# Side-chain changes in a minibinder against a DUF1048 protein

The starting design is a 66-residue, three-helix minibinder that lays its second helix across a bacterial DUF1048 domain-containing protein, with support from the other two helices. All structures and binding effects here are model predictions, not experimental findings.

Target sequence: MAISFSDITTKLIGDKKRWRAYKARTASLPTSHRTAIDGVERYLMVTGPADGEQLMRMLDDLADLFEQSAADGTTVRAVVGEDAVAFAEDFKANYGLGAWLGKEQQRLLTAIDQADGAERSGEPS

Starting binder: SEAERIRAVRDRMLALVDEEAPYMTPREVSDAQGLIYKNRKLFARLLHSEEQIPAMVAIVIGVARQ

Computed backbone of the complex, before any changes:
């Protein structure tokens, strides 16, 4: 064990402040948006990245989205779409291993597009 | 697997918070739950016995109440 009990308590006090700051943001949303973000939050906490820093970054970004939606007068349905689970999964994919995998997939697609462009231009392969 | 271990420890800790919830405010319960979710990898790594889990939950609840 690399962490003492004093270190754990200090970490948890800081984590509590971080968590409460996030919950204050969601509590300030209009009722419809608060109800929606609470449901998405629960899904993301249960299914999302195990890494706590990634989890909190994801939740802050979720709050950013719902705050902007409320400020713009955008409805919950317009933000989330018809499939709330698909929305949450797509949102979650931007974090942890999913984000890394997405970058590698894009590198592959770009490489094939470049090869295809060279063949269409008549360049020797 | 590690993912199953993380979920098992998390769920055990959340159940203990639920047992104490009648003696806590809703804010304290929310704070305790948030702490458990944020730290579930750490707790799975640190907590290996049935005695360690309730002891850590007591610390989490104590922090939530401050």
């Amino acid at each position: 064990m690399a962490i003492s009990f004093s270190d754990i308590t200090t970490k948890l006090i800081g984590d509590k402040k971080r968590w409460r700051a996030y919950k204050a943001r969601t509590a300030s949303l209009p009722t419809s948006h608060r109800t929606a973000i609470d449901g998405v939050e629960r899904y993301l906490m249960v299914t999302g990245p195990a890494d706590g820093e990634q989890l909190m970054r994801m939740l802050d970004d979720l709050a950013d989205l719902f705050e902007q939606s409320a400020a713009d007068g955008t409805t919950v349905r317009a933000v989330v779409g018809e499939d709330a689970v698909a929305f949450a999964e797509d949102f979650k994919a931007n974090y942890g291993l999913g984000a890394w995998l997405g970058k590698e997939q894009q590198r592959l697609l770009t490489a094939i597009d470049q090869a295809d462009g060279a063949e269409r231009s008549g360049e020797p392969s | 697997s590690e993912a199953e271990r993380i979920r098992a420890v998390r769920d055990r800790m959340l159940a203990l918070v639920d047992e104490e919830a009648p003696y806590m405010t809703p804010r304290e319960v929310s704070d305790a739950q948030g702490l458990i979710y944020k730290n579930r990898k750490l707790f799975a790594r640190l907590l290996h016995s049935e005695e360690q889990i309730p002891a850590m939950v007591a610390i989490v609840i104590g922090v939530a109440r401050q």

Each trial alters the parent sequence, meaning the best design so far. Changes are always in the binder, and target residues are marked as such.

## Aspartate 31 to glutamine

Problem: What follows from changing aspartate 31 to glutamine in helix 2?

Solution: The change is strongly disfavored by the calculation. Asp31 rests against target Lys16 and Arg20, forming a salt bridge with the latter. With glutamine, no reliable binding arrangement emerges, suggesting that this basic patch suits a negative charge.

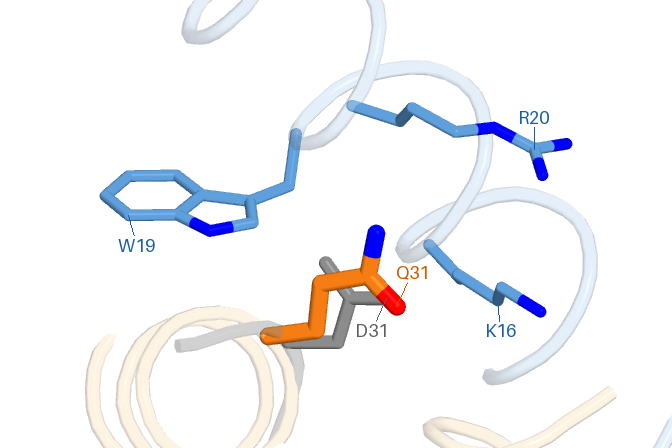
Aspartate 31 (gray) to glutamine (orange), with target Lys16, Trp19 and Arg20 (blue). In every panel, a dashed line is a polar contact in that particular model; the text goes by what most predictions agree on, which may be fewer bonds.

## Alanine 55 to glutamate

Problem: How does alanine 55 to glutamate fare in helix 3?

Solution: It is predicted to be beneficial and enters the parent sequence. Neither residue touches the target consistently. Binder Arg40 gains a hydrogen bond to the backbone of target Met45, but no direct contact explains the benefit.

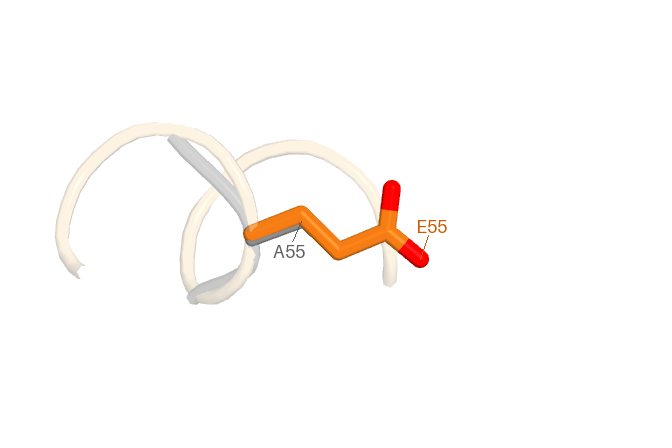
Alanine 55 to glutamate, with no target residue near enough to draw.

## Serine 30 and leucine 35 to aspartate

Problem: What if serine 30 and leucine 35, in helix 2, both become aspartate?

Solution: The pair is predicted to be strongly deleterious, leaving the binder's placement uncertain. Ser30 normally hydrogen-bonds to target Trp19, while Leu35 nestles against target Leu12, Asp15 and Lys16. Burying a carboxylate beside that aspartate is plausibly costly, though either change could be responsible.

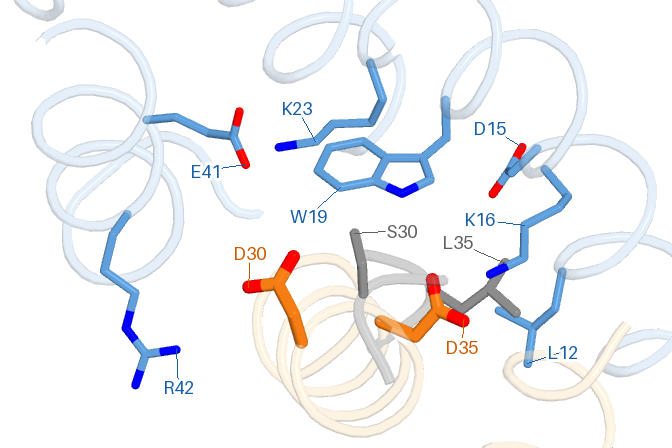
Serine 30 and leucine 35 to aspartate, with target Leu12, Asp15, Lys16 and Trp19.

## Glycine 34 to methionine

Problem: What does glycine 34 to methionine do in helix 2?

Solution: It is predicted to be neutral and is not kept. Methionine packs against target Trp19 and Met45, which glycine only grazes. Binder Arg10 and Ser30 lose hydrogen bonds while Asp31 and Ala64 gain them, so the effects may cancel.

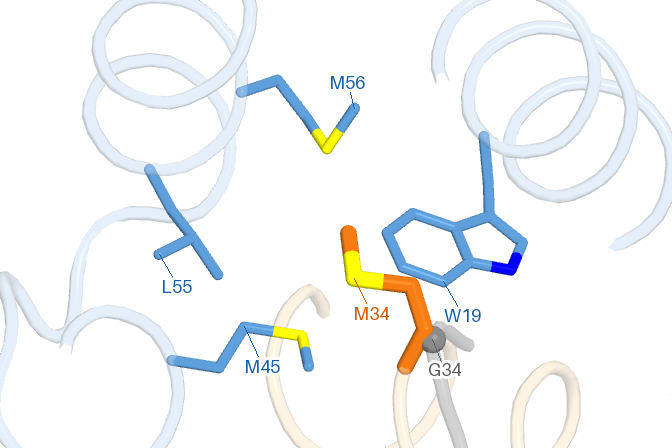
Glycine 34 to methionine, with target Trp19 and Met45.

## Asparagine 39 to glutamine, valine 63 to aspartate

Problem: How does asparagine 39 to glutamine combine with valine 63 to aspartate?

Solution: The calculation strongly disfavors the pair and finds no dependable complex. In the parent sequence, Asn39 in helix 2 hydrogen-bonds to target Lys11 and Asp15, and Val63 in helix 3 covers target Leu12 and Ile13. A longer amide may misalign those bonds, and a charge may suit that greasy patch poorly.

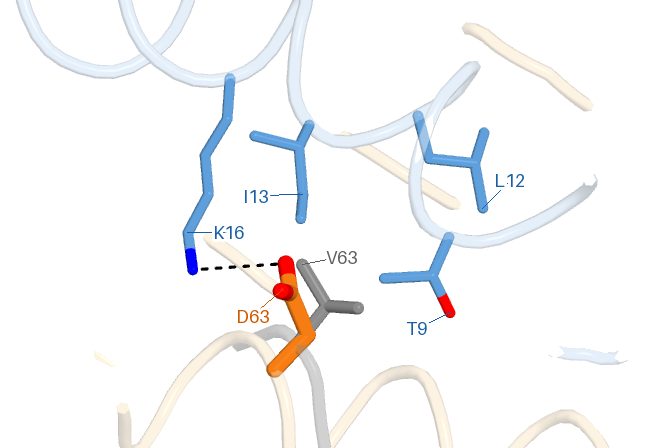
Valine 63 to aspartate, with target Leu12, Ile13 and Lys16.

## Asparagine 39 to lysine, arginine 40 to tyrosine

Problem: What about asparagine 39 to lysine with its neighbor, arginine 40 to tyrosine?

Solution: Together they are predicted to be strongly deleterious. Lys39 replaces two hydrogen bonds with a salt bridge to target Asp15. Tyr40 still meets target Ala50 but lacks arginine's bonds to the target backbone. Lysine's charge near target Lys11 or tyrosine's bulk could be at fault.

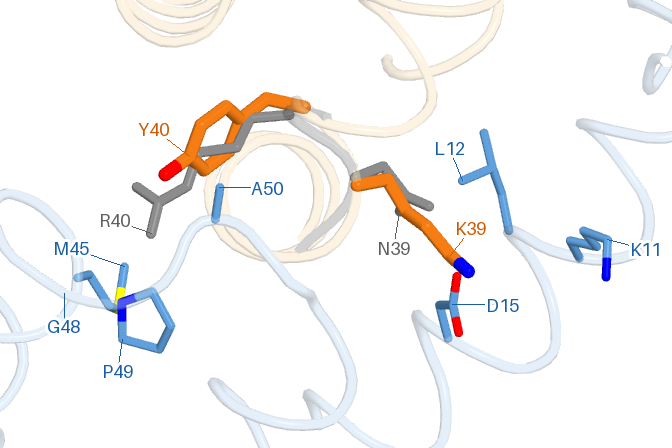
Asparagine 39 to lysine and arginine 40 to tyrosine, with target Lys11, Asp15 and Ala50.

## Lysine 41 to phenylalanine

Problem: What is the effect of lysine 41 to phenylalanine in helix 2?

Solution: It is strongly disfavored by the calculation. Lys41 lies against Ala50 and Asp51 in a target loop, whereas phenylalanine meets only the alanine. A rigid, nonpolar ring may fit this partly acidic loop badly.

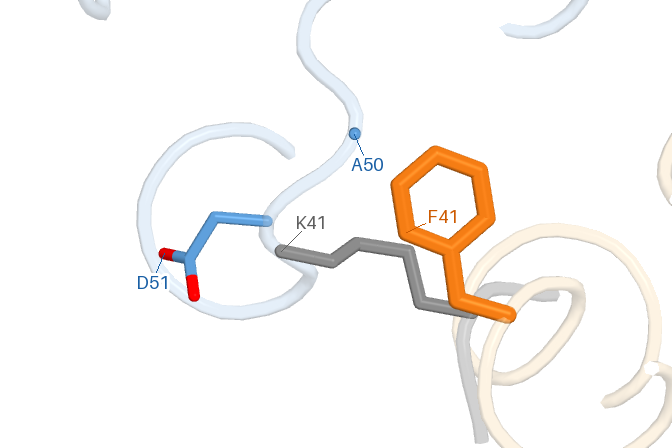
Lysine 41 to phenylalanine, with target Ala50 and Asp51.

## Lysine 41 to tryptophan

Problem: How does lysine 41 to tryptophan compare with the parent sequence?

Solution: The change is predicted to be strongly deleterious. Contact with target Ala50 again survives while that with target Asp51 goes, strengthening the inference that aromatic bulk is unsuitable here.

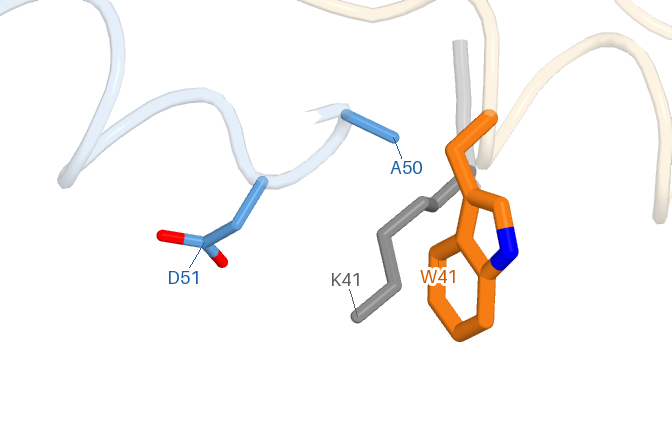
Lysine 41 to tryptophan, with target Ala50 and Asp51.

## Tyrosine 37 to serine, asparagine 39 to leucine

Problem: What results from tyrosine 37 to serine plus asparagine 39 to leucine in helix 2?

Solution: The calculation strongly disfavors them. Tyr37 spans target Met45 and Val46, but serine reaches only the methionine. Leu39 touches target Asp15 yet cannot supply asparagine's hydrogen bonds. Both losses may contribute.

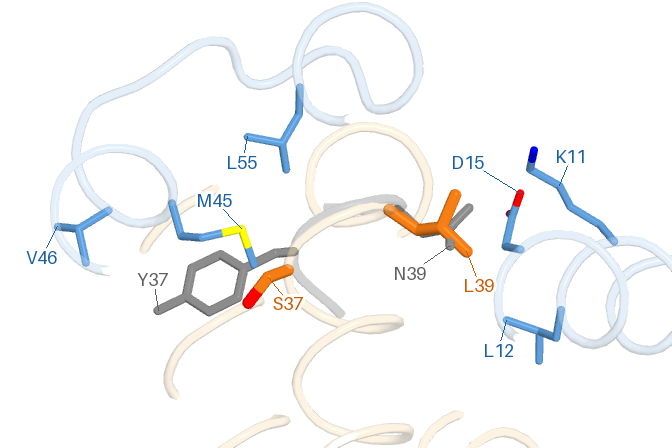
Tyrosine 37 to serine and asparagine 39 to leucine, with target Lys11, Asp15, Met45 and Val46.

## Tyrosine 37 to glutamine

Problem: What does tyrosine 37 to glutamine do alone?

Solution: It is predicted to be strongly deleterious. Glutamine keeps target Met45 but loses target Val46, and binder Arg40 stops packing against target Ala50. A polar amide seems a poor substitute for a broad ring on this hydrophobic surface.

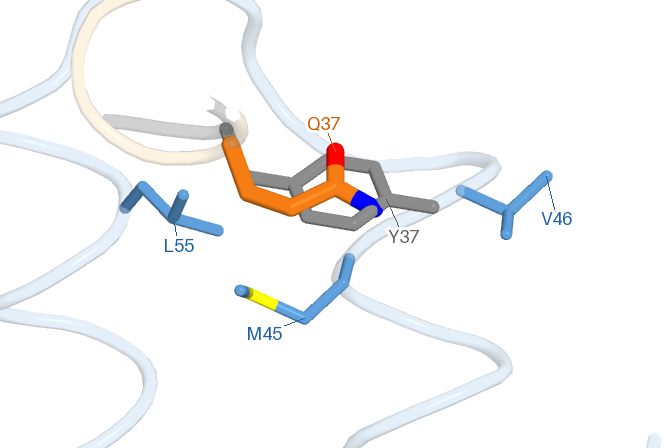
Tyrosine 37 to glutamine, with target Met45, Val46 and Leu55.

## Leucine 35 to phenylalanine

Problem: How does the design respond to leucine 35 to phenylalanine?

Solution: This change is strongly disfavored by the calculation. Both residues touch target Leu12, Asp15 and Lys16, and new contacts appear elsewhere, so the contacts do not explain the result. The ring may simply fit less comfortably.

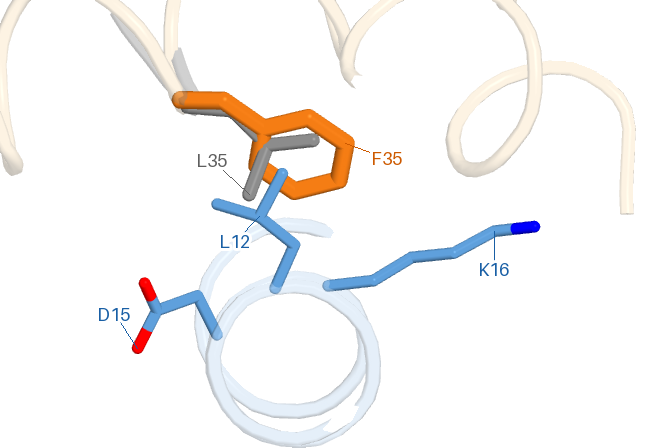
Leucine 35 to phenylalanine, with target Leu12, Asp15 and Lys16.

## Tyrosine 37 to methionine

Problem: Where does tyrosine 37 to methionine stand?

Solution: It is predicted to be deleterious, though less so than glutamine. Methionine also holds target Met45 and misses target Val46. Hydrophobicity probably helps, but covering both residues appears to take tyrosine's breadth.

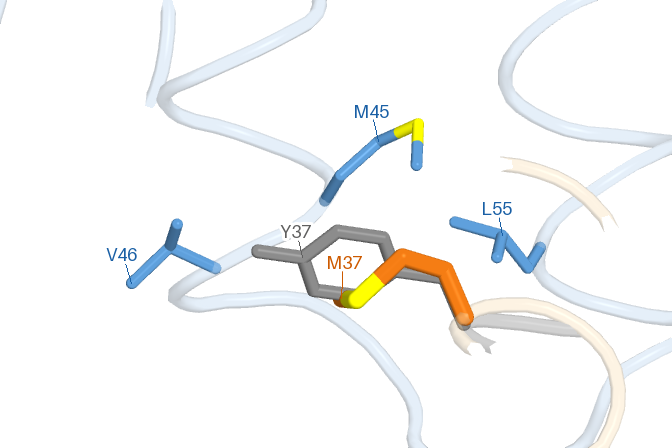
Tyrosine 37 to methionine, with target Met45, Val46 and Leu55.

## Lysine 41 to asparagine, arginine 45 to methionine

Problem: What if lysine 41 to asparagine accompanies arginine 45 to methionine in helix 2?

Solution: The pair is predicted to be neutral and is not kept. Asn41 gives up target Asp51 but hydrogen-bonds to the backbone of target Ala50, while binder Arg40 loses two backbone bonds. Binder position 45 loses only a glancing touch with target Ile3. Position 41 apparently can do without a positive charge.

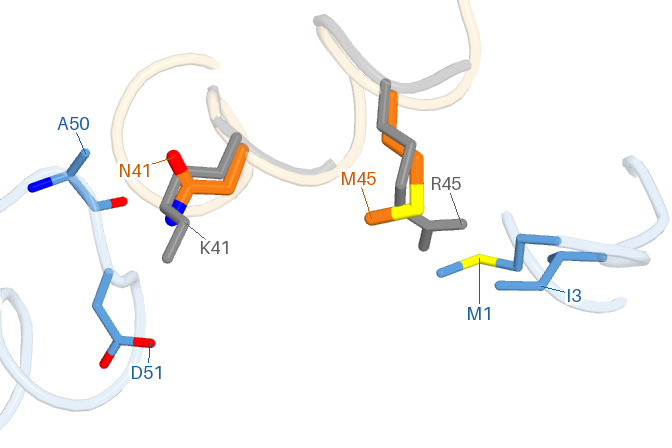
Lysine 41 to asparagine and arginine 45 to methionine, with target Ile3, Ala50 and Asp51.

## Lysine 38 to methionine, leucine 47 to valine

Problem: How does lysine 38 to methionine, in helix 2, fare with leucine 47 to valine, in a loop?

Solution: The pair is favored by the calculation, and both join the parent sequence. Lys38 forms salt bridges with target Asp15 and Glu53 but sits near positively charged target Lys11. Met38 instead packs against target Asp15, Arg18 and Met56. Relief of repulsion may help, although Val47, which like leucine makes no lasting target contact, could share the credit.

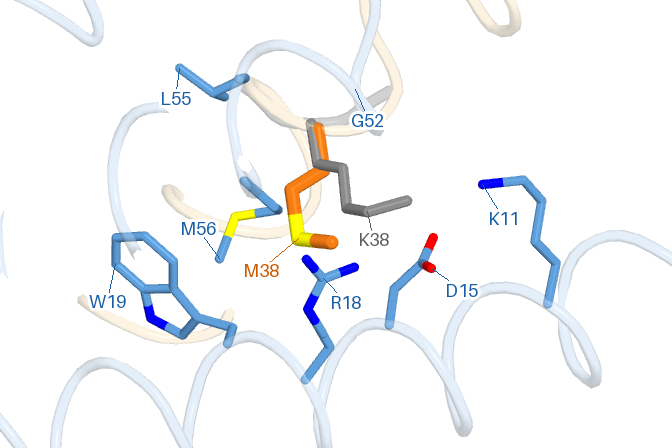
Lysine 38 to methionine, with target Lys11, Asp15, Arg18 and Met56.

## Valine 60 to isoleucine

Problem: What comes of valine 60 to isoleucine in helix 3?

Solution: The predicted effect is neutral, so valine stays. Either residue only brushes target Leu12, suggesting that the extra carbon finds little to cover.

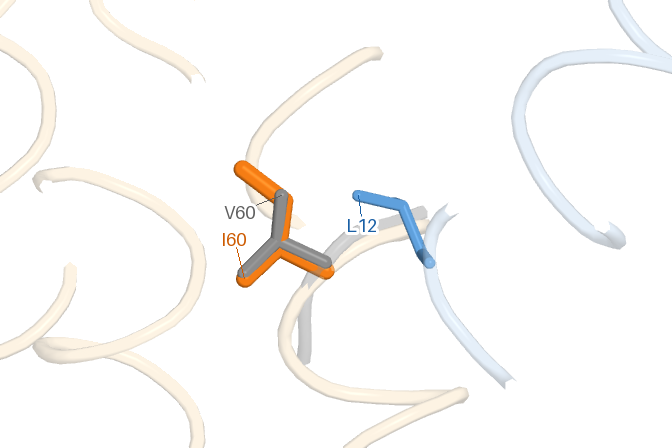
Valine 60 to isoleucine, with target Leu12.

## Aspartate 31 to tyrosine, leucine 42 to proline

Problem: What happens with aspartate 31 to tyrosine and leucine 42 to proline?

Solution: The calculation disfavors the combination. Tyr31 adds packing against target Trp19 but forfeits the salt bridge to target Arg20. Pro42 loses leucine's contact with target Lys11 and may distort helix 2. Their effects cannot be separated.

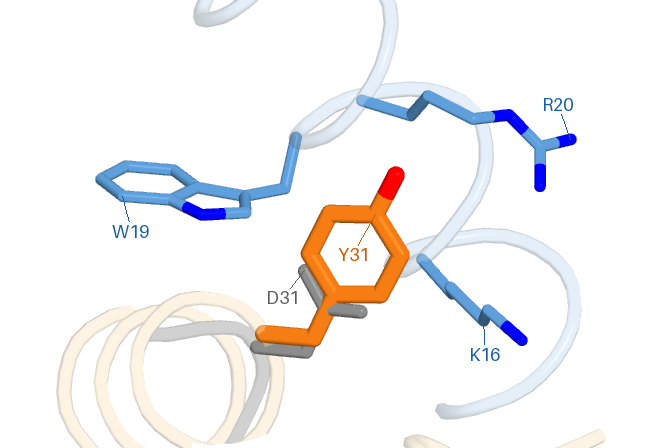
Aspartate 31 to tyrosine, with target Lys16, Trp19 and Arg20.

## Arginine 40 to glutamine

Problem: What is the effect of arginine 40 to glutamine?

Solution: It is predicted to be beneficial and is carried forward. Glutamine stays against target Ala50 but drops the hydrogen bond to the backbone of target Met45. Binder Lys41 gains a salt bridge with target Asp51, and binder Arg10 now packs against target Val46. A smaller, uncharged residue may let these partners settle.

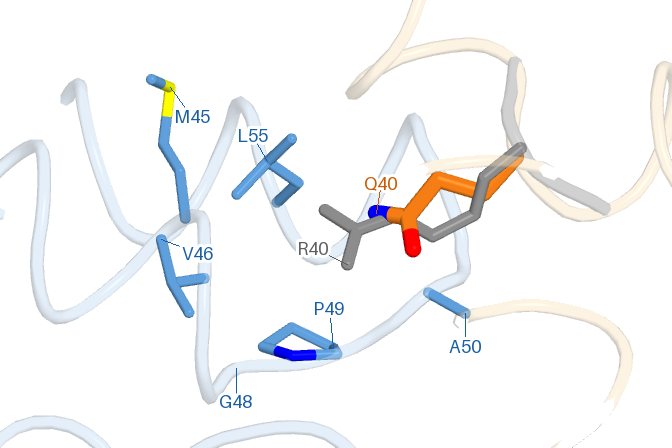
Arginine 40 to glutamine, with target Met45, Val46 and Ala50.

## Phenylalanine 43 to leucine

Problem: How does phenylalanine 43 to leucine fare in helix 2?

Solution: It is predicted to be neutral, and the parent sequence stands. Phenylalanine only skims target Leu12 and leucine makes no persistent contact, so little seems at stake.

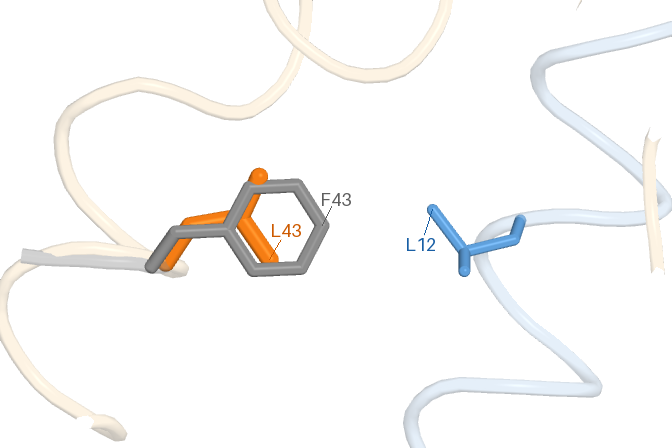
Phenylalanine 43 to leucine, with target Leu12.

## What this target wants from a binder

The best design, strongly favored over the start by the calculation, combines lysine 38 to methionine, arginine 40 to glutamine, leucine 47 to valine and alanine 55 to glutamate. Its interface is confidently predicted.

Final binder: SEAERIRAVRDRMLALVDEEAPYMTPREVSDAQGLIYMNQKLFARLVHSEEQIPEMVAIVIGVARQ

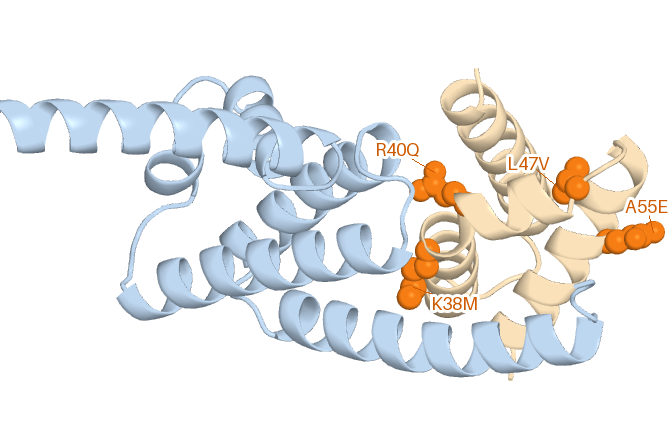
The final complex, with the target pale blue, the binder pale orange and changed side chains as orange spheres.

The predictions favor an interface carried by helix 2. For packing, they prefer Leu35 against target Leu12 and a broad Tyr37 across target Met45 and Val46, supported by Val63 of helix 3 on target Leu12 and Ile13. For polar pairing, they retain acidic Asp31 opposite target Arg20, Ser30 at target Trp19, and the short amide of Asn39 at target Lys11 and Asp15. They also favor uncharged Met38 and Gln40, with a polar, nonaromatic residue at 41. The evidence for positions 30, 38, 39 and 63 comes only from paired changes.

The predictions argue against aromatic rings at 35 or 41, smaller side chains at 37, removing the acid at 31 and, less certainly, placing acids on the target's hydrophobic patch.